Side-chain preferences of a nanobody against an Arsenophonus hydrolase

The target is 1,4-dihydroxy-2-naphthoyl-CoA hydrolase from Arsenophonus: MIWQRPYTLEEINSWSKNSILSHLGIVMLSISDDTIEATMPVDQRTMQPFGLLHGGASVVLAESLGSIAGYLCTQGEQKVVGTEINASHIRPVSSGKVRGVCSAIHLGRRQQVWSIKIFDEQLKLSCICRLTTAII

The starting binder is a 117-residue nanobody: QLQLVESGGGLVQAGGSLRLSCTASGSIDAVGWFRQGPGKEREFVASITVDGSSTYYVDSVKGRFTISRDNAKNTLYLQMNSLKSEDTAVYYCAAYYAGGLGTKQHWGKGTRVTVSS

Predicted complex (target, then binder):
Amino acid sequence: MIWQRPYTLEEINSWSKNSILSHLGIVMLSISDDTIEATMPVDQRTMQPFGLLHGGASVVLAESLGSIAGYLCTQGEQKVVGTEINASHIRPVSSGKVRGVCSAIHLGRRQQVWSIKIFDEQLKLSCICRLTTAII
Amino acid sequence: QLQLVESGGGLVQAGGSLRLSCTASGSIDAVGWFRQGPGKEREFVASITVDGSSTYYVDSVKGRFTISRDNAKNTLYLQMNSLKSEDTAVYYCAAYYAGGLGTKQHWGKGTRVTVSS
């Protein structure tokens, strides 16, 4: 188990109120010993002008997952900030929801690296992201 | 290399039950069951979250099939009840590696399910 803080899904989802997460309909769905999963709708909130999931919306989902995961891996007054994110958009999504799965690549003293894979409802990979966070 | 091995397929009469298993050679995060019926394309059947807390099913199997997982054994299950002739297919598990930046979906060789009337 990689989490260093107590957590509940209700508490974590409460953190997203009045933020881009709630604006885009992002919901934290489950937390295992070493992963966090969330959903995001594919609709007018998250679509690009031609009716496909906006690549930037996928990046918001990925950043949100990695930042929350990163925070749960800290203690006390420590915080995390994203310092770099990249994304490869592999498959378009035109409807329904996507699901992001966040897992750790590296958990260091001053920095973390997160993998976020984003899937459509048929479990097809839509996007792969890597987020680097700094612990401050 | 992640390896997935399905088992539990066989011949069963309509209304019967089977339990499929899929054992992975390592830790997996995104995992589910797919099937390919005669002359059809492979279709999604069910998936489950890493912690097992949420499940998703194609409409045609809701209420009849139950997906579950045992992470200590790296094993995925599909309990299939009230089987129908249209459930006849080769059943595959598919998964992505836990962690890392690999984009490959890994597939087992499949296990055949035949439902006779």

The site consists mainly of target strands, including Leu29 to Ile31, Glu37, Arg99 to Ile105 and Ser115 to Phe119, bordered by a loop carrying Leu123 and Leu125. Numbering is sequential along each chain, with no antibody scheme. Nothing here is measured: all structures and binding effects are computed. Each design is made from and compared with the baseline, the best design so far.

The first design makes the swap T49W, where binder Thr49 rests against target Leu29 and Glu37. It is predicted to be strongly deleterious. The tryptophan lies against target Arg99 instead, and binder Asp51 and Ser54 lose contacts, suggesting that the ring is too large for the original niche.

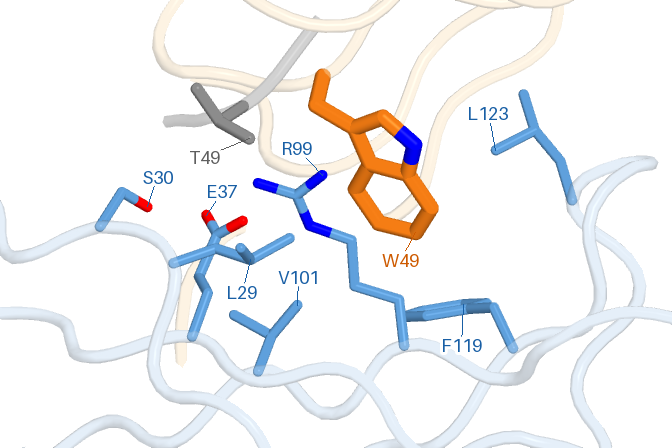
T49W near target Leu29, Glu37 and Arg99, with the old side chain gray, the new one orange and target residues blue. Dashes in these pictures mark polar contacts in a single prediction; the text counts only contacts that most of the models share.

G32L/D51Y/Y56E alters a glycine that grazes target Leu123, an aspartate against Ile31 and Ser32, and a tyrosine against Arg99. Binding is predicted to weaken greatly. No reliable pose emerges, so the cause cannot be assigned to any one swap.

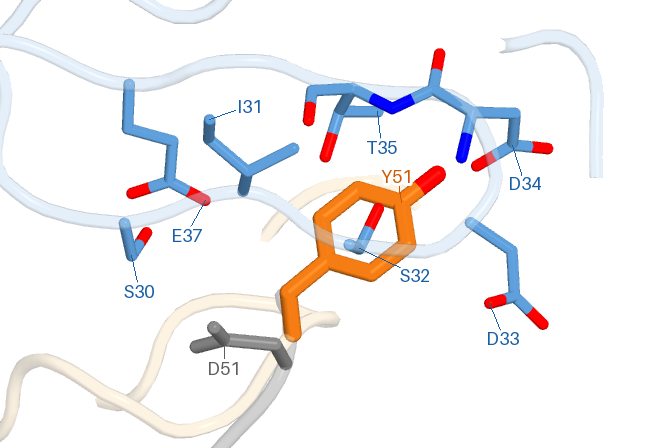
D51Y, overlaid on the baseline pose, beside target Ser30 to Thr35.

S54I/Y56L/Y96V replaces residues touching target Leu29, Arg99 and the Phe119 and Leu125 pair, respectively; binder Tyr96 also hydrogen-bonds to the Leu125 backbone. The combination is predicted to be highly deleterious. Its placement is uncertain, but valine can supply neither the ring nor the hydroxyl of Tyr96, which may contribute.

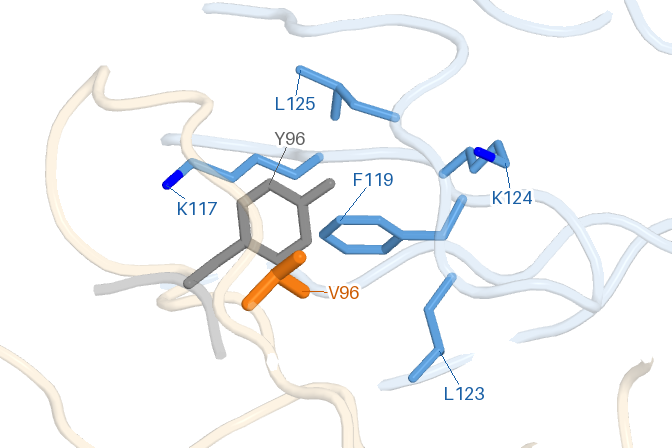
Y96V with target Phe119, Leu123 and Leu125.

L101T shortens a leucine lying across target Ile105, Ser115, Ile128 and Arg130. The predicted effect is neutral. Threonine only brushes the two isoleucines, so the leucine's broad contact seems dispensable.

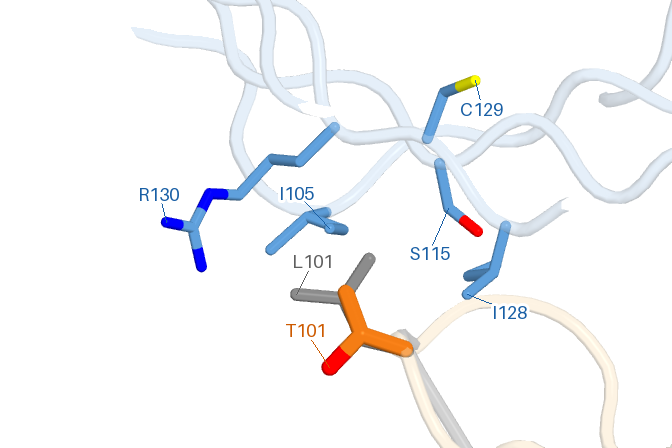
L101T with target Ile105, Ser115, Ile128 and Arg130.

G100T adds a side chain to a glycine whose backbone hydrogen-bonds to target Ser115. The swap is predicted to strengthen binding and enters the baseline. Binder Thr100 keeps that bond and takes over a backbone bond to target Lys117 from binder Gly99. Elsewhere, binder Ser47 bonds to target Arg99, and binder Val50 reaches target Ser30 and Ile31. A branched residue is less flexible than glycine and may hold the loop in a shape suited to the target strand.

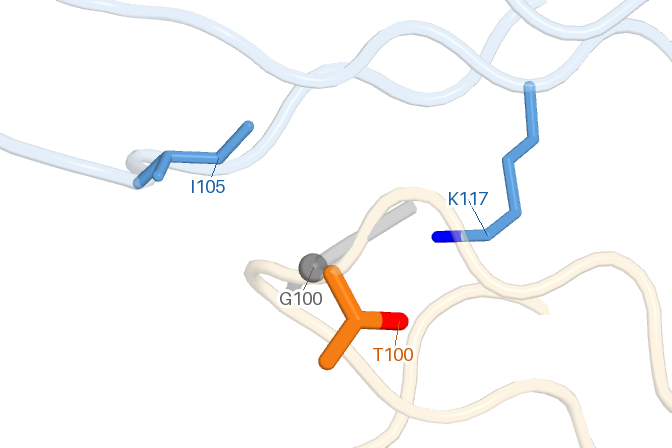
G100T with target Ile105 and Lys117.

T49R/V50T/D51Q changes the segment that covers target Leu29 to Ser32, Thr35 and Glu37 and hydrogen-bonds to Ser30, Ile31 and Glu37. A large loss of binding is predicted. The complex cannot be modelled with confidence; crowding by arginine and the loss of valine's nonpolar surface are both plausible causes.

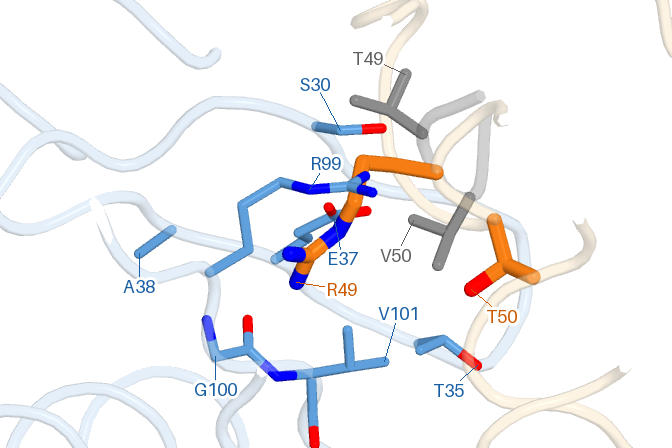
V50T and T49R, overlaid on the baseline pose, near target Ser30, Thr35 and Glu37.

In S54H/Y97E/G102D, the original serine skims target Leu29, the tyrosine bonds through its backbone to target Lys117, and the glycine just reaches that lysine. The set is predicted to be beneficial and is carried forward. Binder His54 now lies against Leu29, Glu97 keeps the backbone bond, and Asp102 remains peripheral. Better packing or added negative charge near Lys117 could help, although no new salt bridge appears and no swap is isolated.

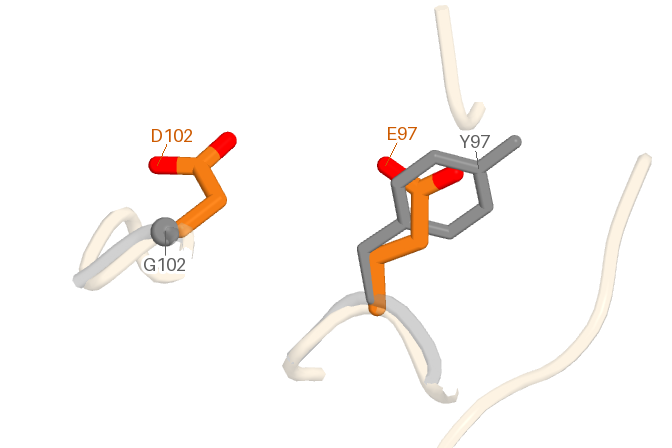
Y97E and G102D, with no target residue close enough to draw.

D29M/D51Y/H54V removes binder Asp29, which forms a salt bridge with target Lys117 and bonds to Ser103. It also replaces the aspartate bonded to target Ser30 and Ile31 and the histidine on Leu29. This design is predicted to weaken binding. Methionine meets target Val101, Lys117 and Phe119, tyrosine bonds to Asp33, and valine stays on Leu29. These contacts probably fail to repay the lost salt bridge and Ser30 bonds.

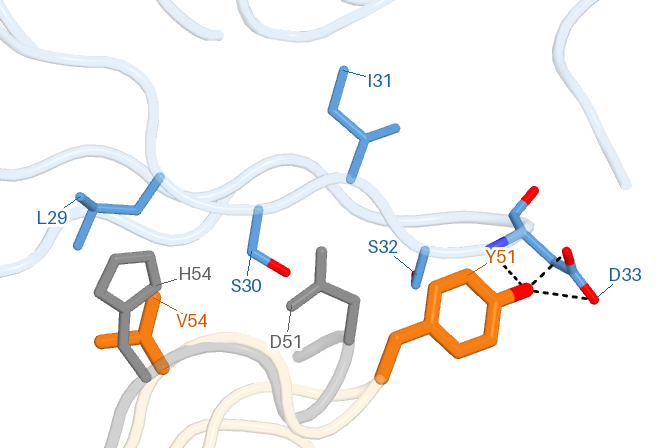
D51Y and H54V along target Leu29 to Asp33.

E97R reverses the charge of a residue whose backbone bonds to target Lys117. Predicted binding is essentially unchanged, and the baseline keeps glutamate. The bond persists, as it does with tyrosine, which suggests that the main chain matters here more than charge.

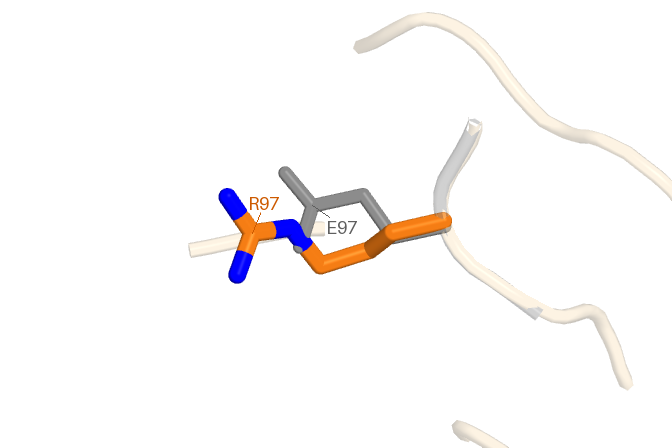
E97R, with no target residue near enough to show.

S47M/A98Q/Q105M replaces the serine bonded to target Arg99 and two residues in slight contact with target Ser103 and Leu123. The result is predicted to be neutral and is not retained. Both methionines touch Leu123, and the new glutamine bonds to target Asp34, but binder Thr49 and Val50 lose contacts with target Ser30. Gains and losses may cancel.

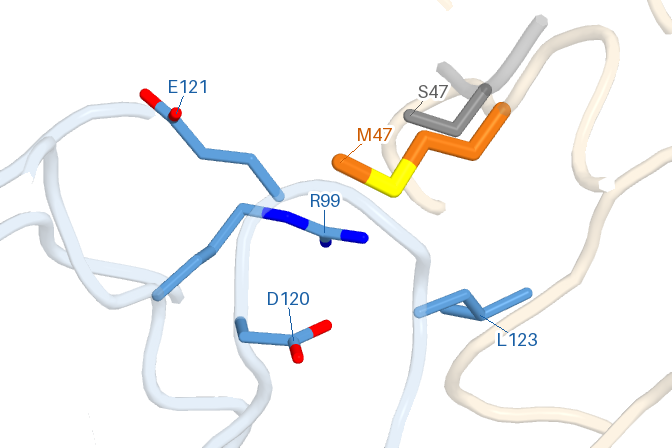
S47M with target Arg99, Glu121 and Leu123.

D102M exchanges an aspartate that only grazes target Lys117 for a nonpolar residue. It is predicted to be severely deleterious. The binder shifts, methionine finds no stable partner, and bonds to target Arg99 and Ser30 are lost. The aspartate's sparse contacts do not explain this; since glycine also supports the pose, loop conformation may be involved.

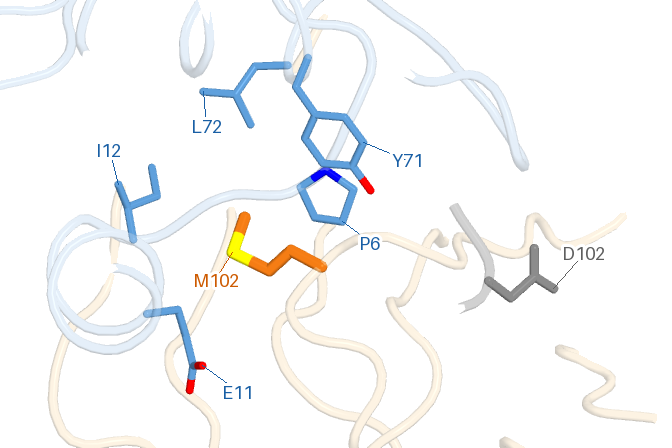
D102M, with the earlier binder overlaid on the new pose, near target Ile12, Tyr71 and Leu72.

Y56F removes the hydroxyl from the ring resting on target Arg99. The swap is predicted to be neutral, leaving the baseline as it is. Phenylalanine makes the same contact, so the hydroxyl appears unnecessary.

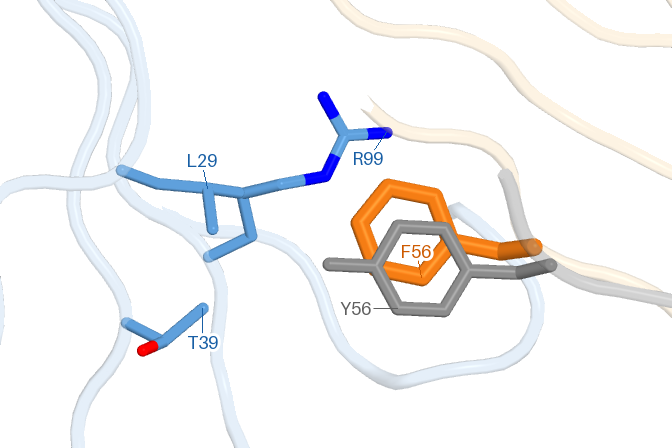
Y56F with target Leu29, Thr39 and Arg99.

I48R/Y56R/L101H changes an isoleucine at the fringe of target Arg99, the tyrosine against it, and the leucine spanning target Ile105 and Ile128. Binding is predicted to fall sharply. With no dependable pose the cause is unclear, though arginine at binder position 48, normally part of the nanobody core, could disturb the fold.

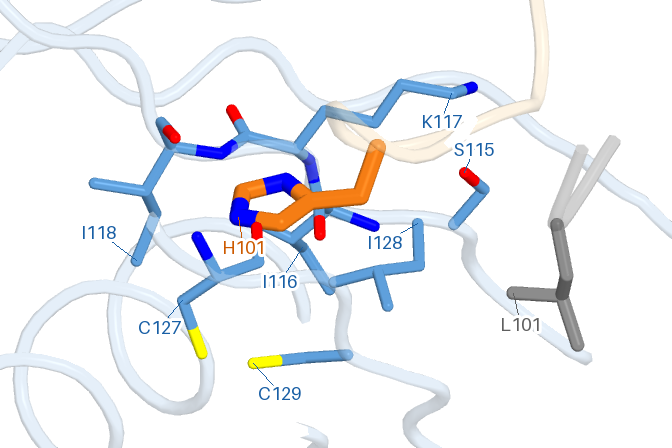
L101H, overlaid on the baseline pose, near target Ser115, Lys117 and Ile128.

T49V/D51K/T100S alters two side chains that hydrogen-bond to target Ser30, plus the threonine whose backbone pairs with target Ser115 and Lys117. Together they are predicted to weaken binding greatly. Serine preserves its backbone bonds, but both side-chain bonds to Ser30 vanish and binder Val50 withdraws from target Ser30 and Ile31. Disruption of this polar network is the likelier cause.

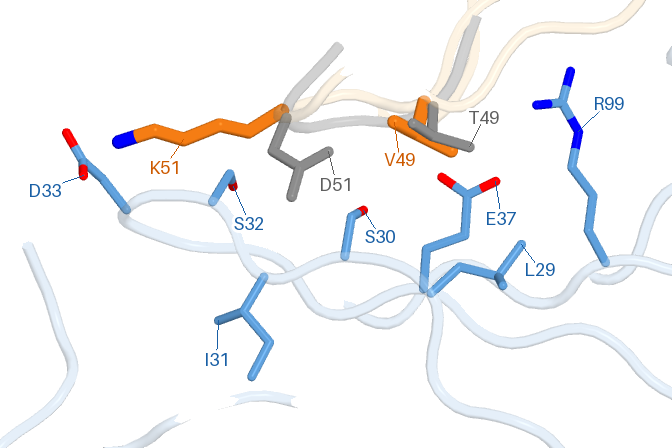
D51K and T49V with target Ser30, Ser32 and Glu37.

D51W/Y96W/G99I enlarges the aspartate at target Ser30, the tyrosine bonded to the backbone of target Leu123 and Leu125, and the glycine bonded to target Ser103. The prediction is strongly deleterious. No trustworthy complex results, perhaps because at least one position lacks room.

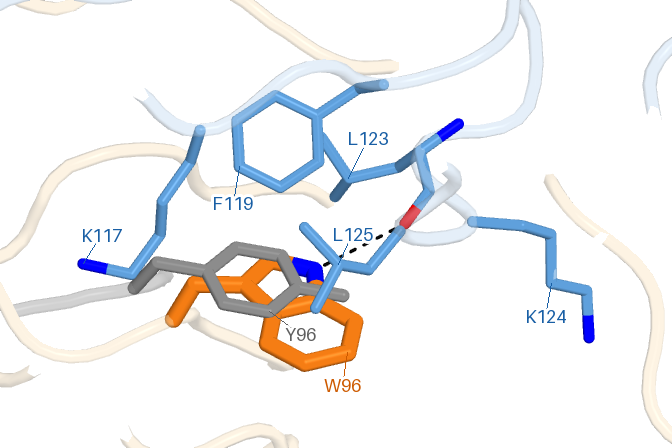
Y96W with target Phe119, Leu123 and Leu125.

T103L replaces a threonine against target Ile90, Leu125 and Ile128. Its predicted effect is neutral, and threonine stays. Leucine keeps the latter two contacts, while binder Tyr96 loses its bonds to the target backbone, possibly offsetting any benefit of a more nonpolar side chain.

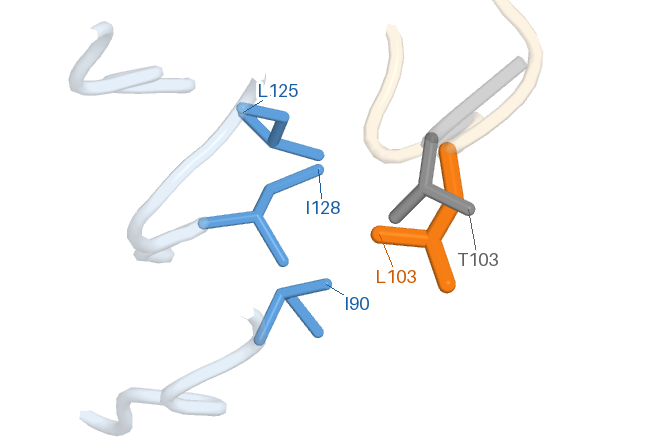
T103L with target Ile90, Leu125 and Ile128.

Y56R, now alone, replaces the ring on target Arg99. Binding is predicted to remain about level, so the baseline stands. Arginine forms a salt bridge with target Glu121, perhaps balanced by hydrogen bonds lost elsewhere. This swap alone therefore does not account for the result of I48R/Y56R/L101H.

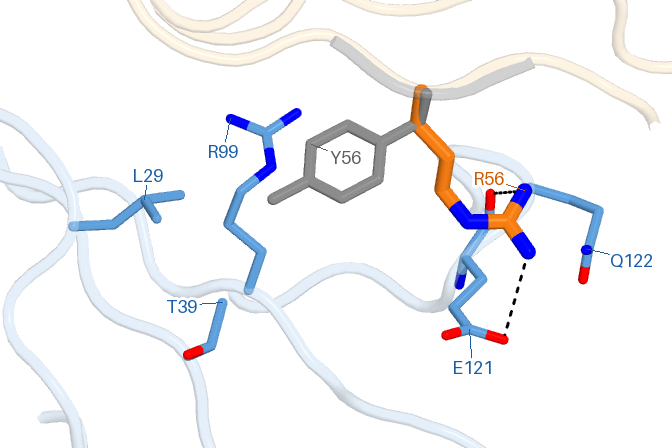
Y56R with target Arg99 and Glu121.

The best design overall carries S54H/Y97E/G100T/G102D, has a confidently modelled interface, and is predicted to bind far better than the start: QLQLVESGGGLVQAGGSLRLSCTASGSIDAVGWFRQGPGKEREFVASITVDGSHTYYVDSVKGRFTISRDNAKNTLYLQMNSLKSEDTAVYYCAAYEAGTLDTKQHWGKGTRVTVSS

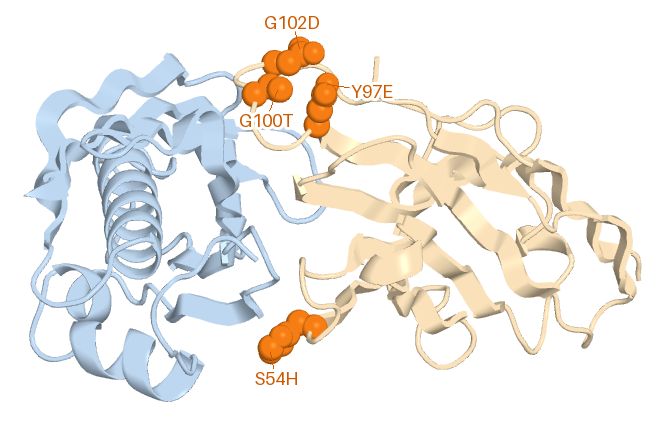
The final complex, with the target pale blue, the binder pale orange and side chains that differ from the start as orange spheres.

The predictions favor a binder that hydrogen-bonds to the target strands in two places. Along target Ser30 to Glu37, they favor compact binder residues: polar Thr49, nonpolar Val50 and hydrogen-bonding Asp51. Along target Ser103, Ser115 and Lys117, the backbone of binder positions 97, 99 and 100 makes the bonds, with threonine preferred to glycine at 100. Binder Tyr96 against target Phe119 and Leu125, Asp29 paired with target Lys117, and His54 on target Leu29 also appear worth keeping, although the evidence comes only from combined swaps.

Binder positions 56, 97, 101 and 103 tolerate the single swaps tried, and new contacts alone do not ensure a predicted gain. The clearest things to avoid are tryptophan at 49 and methionine at 102, along with combinations that strip the bonds to target Ser30 or add bulk at several close contacts at once.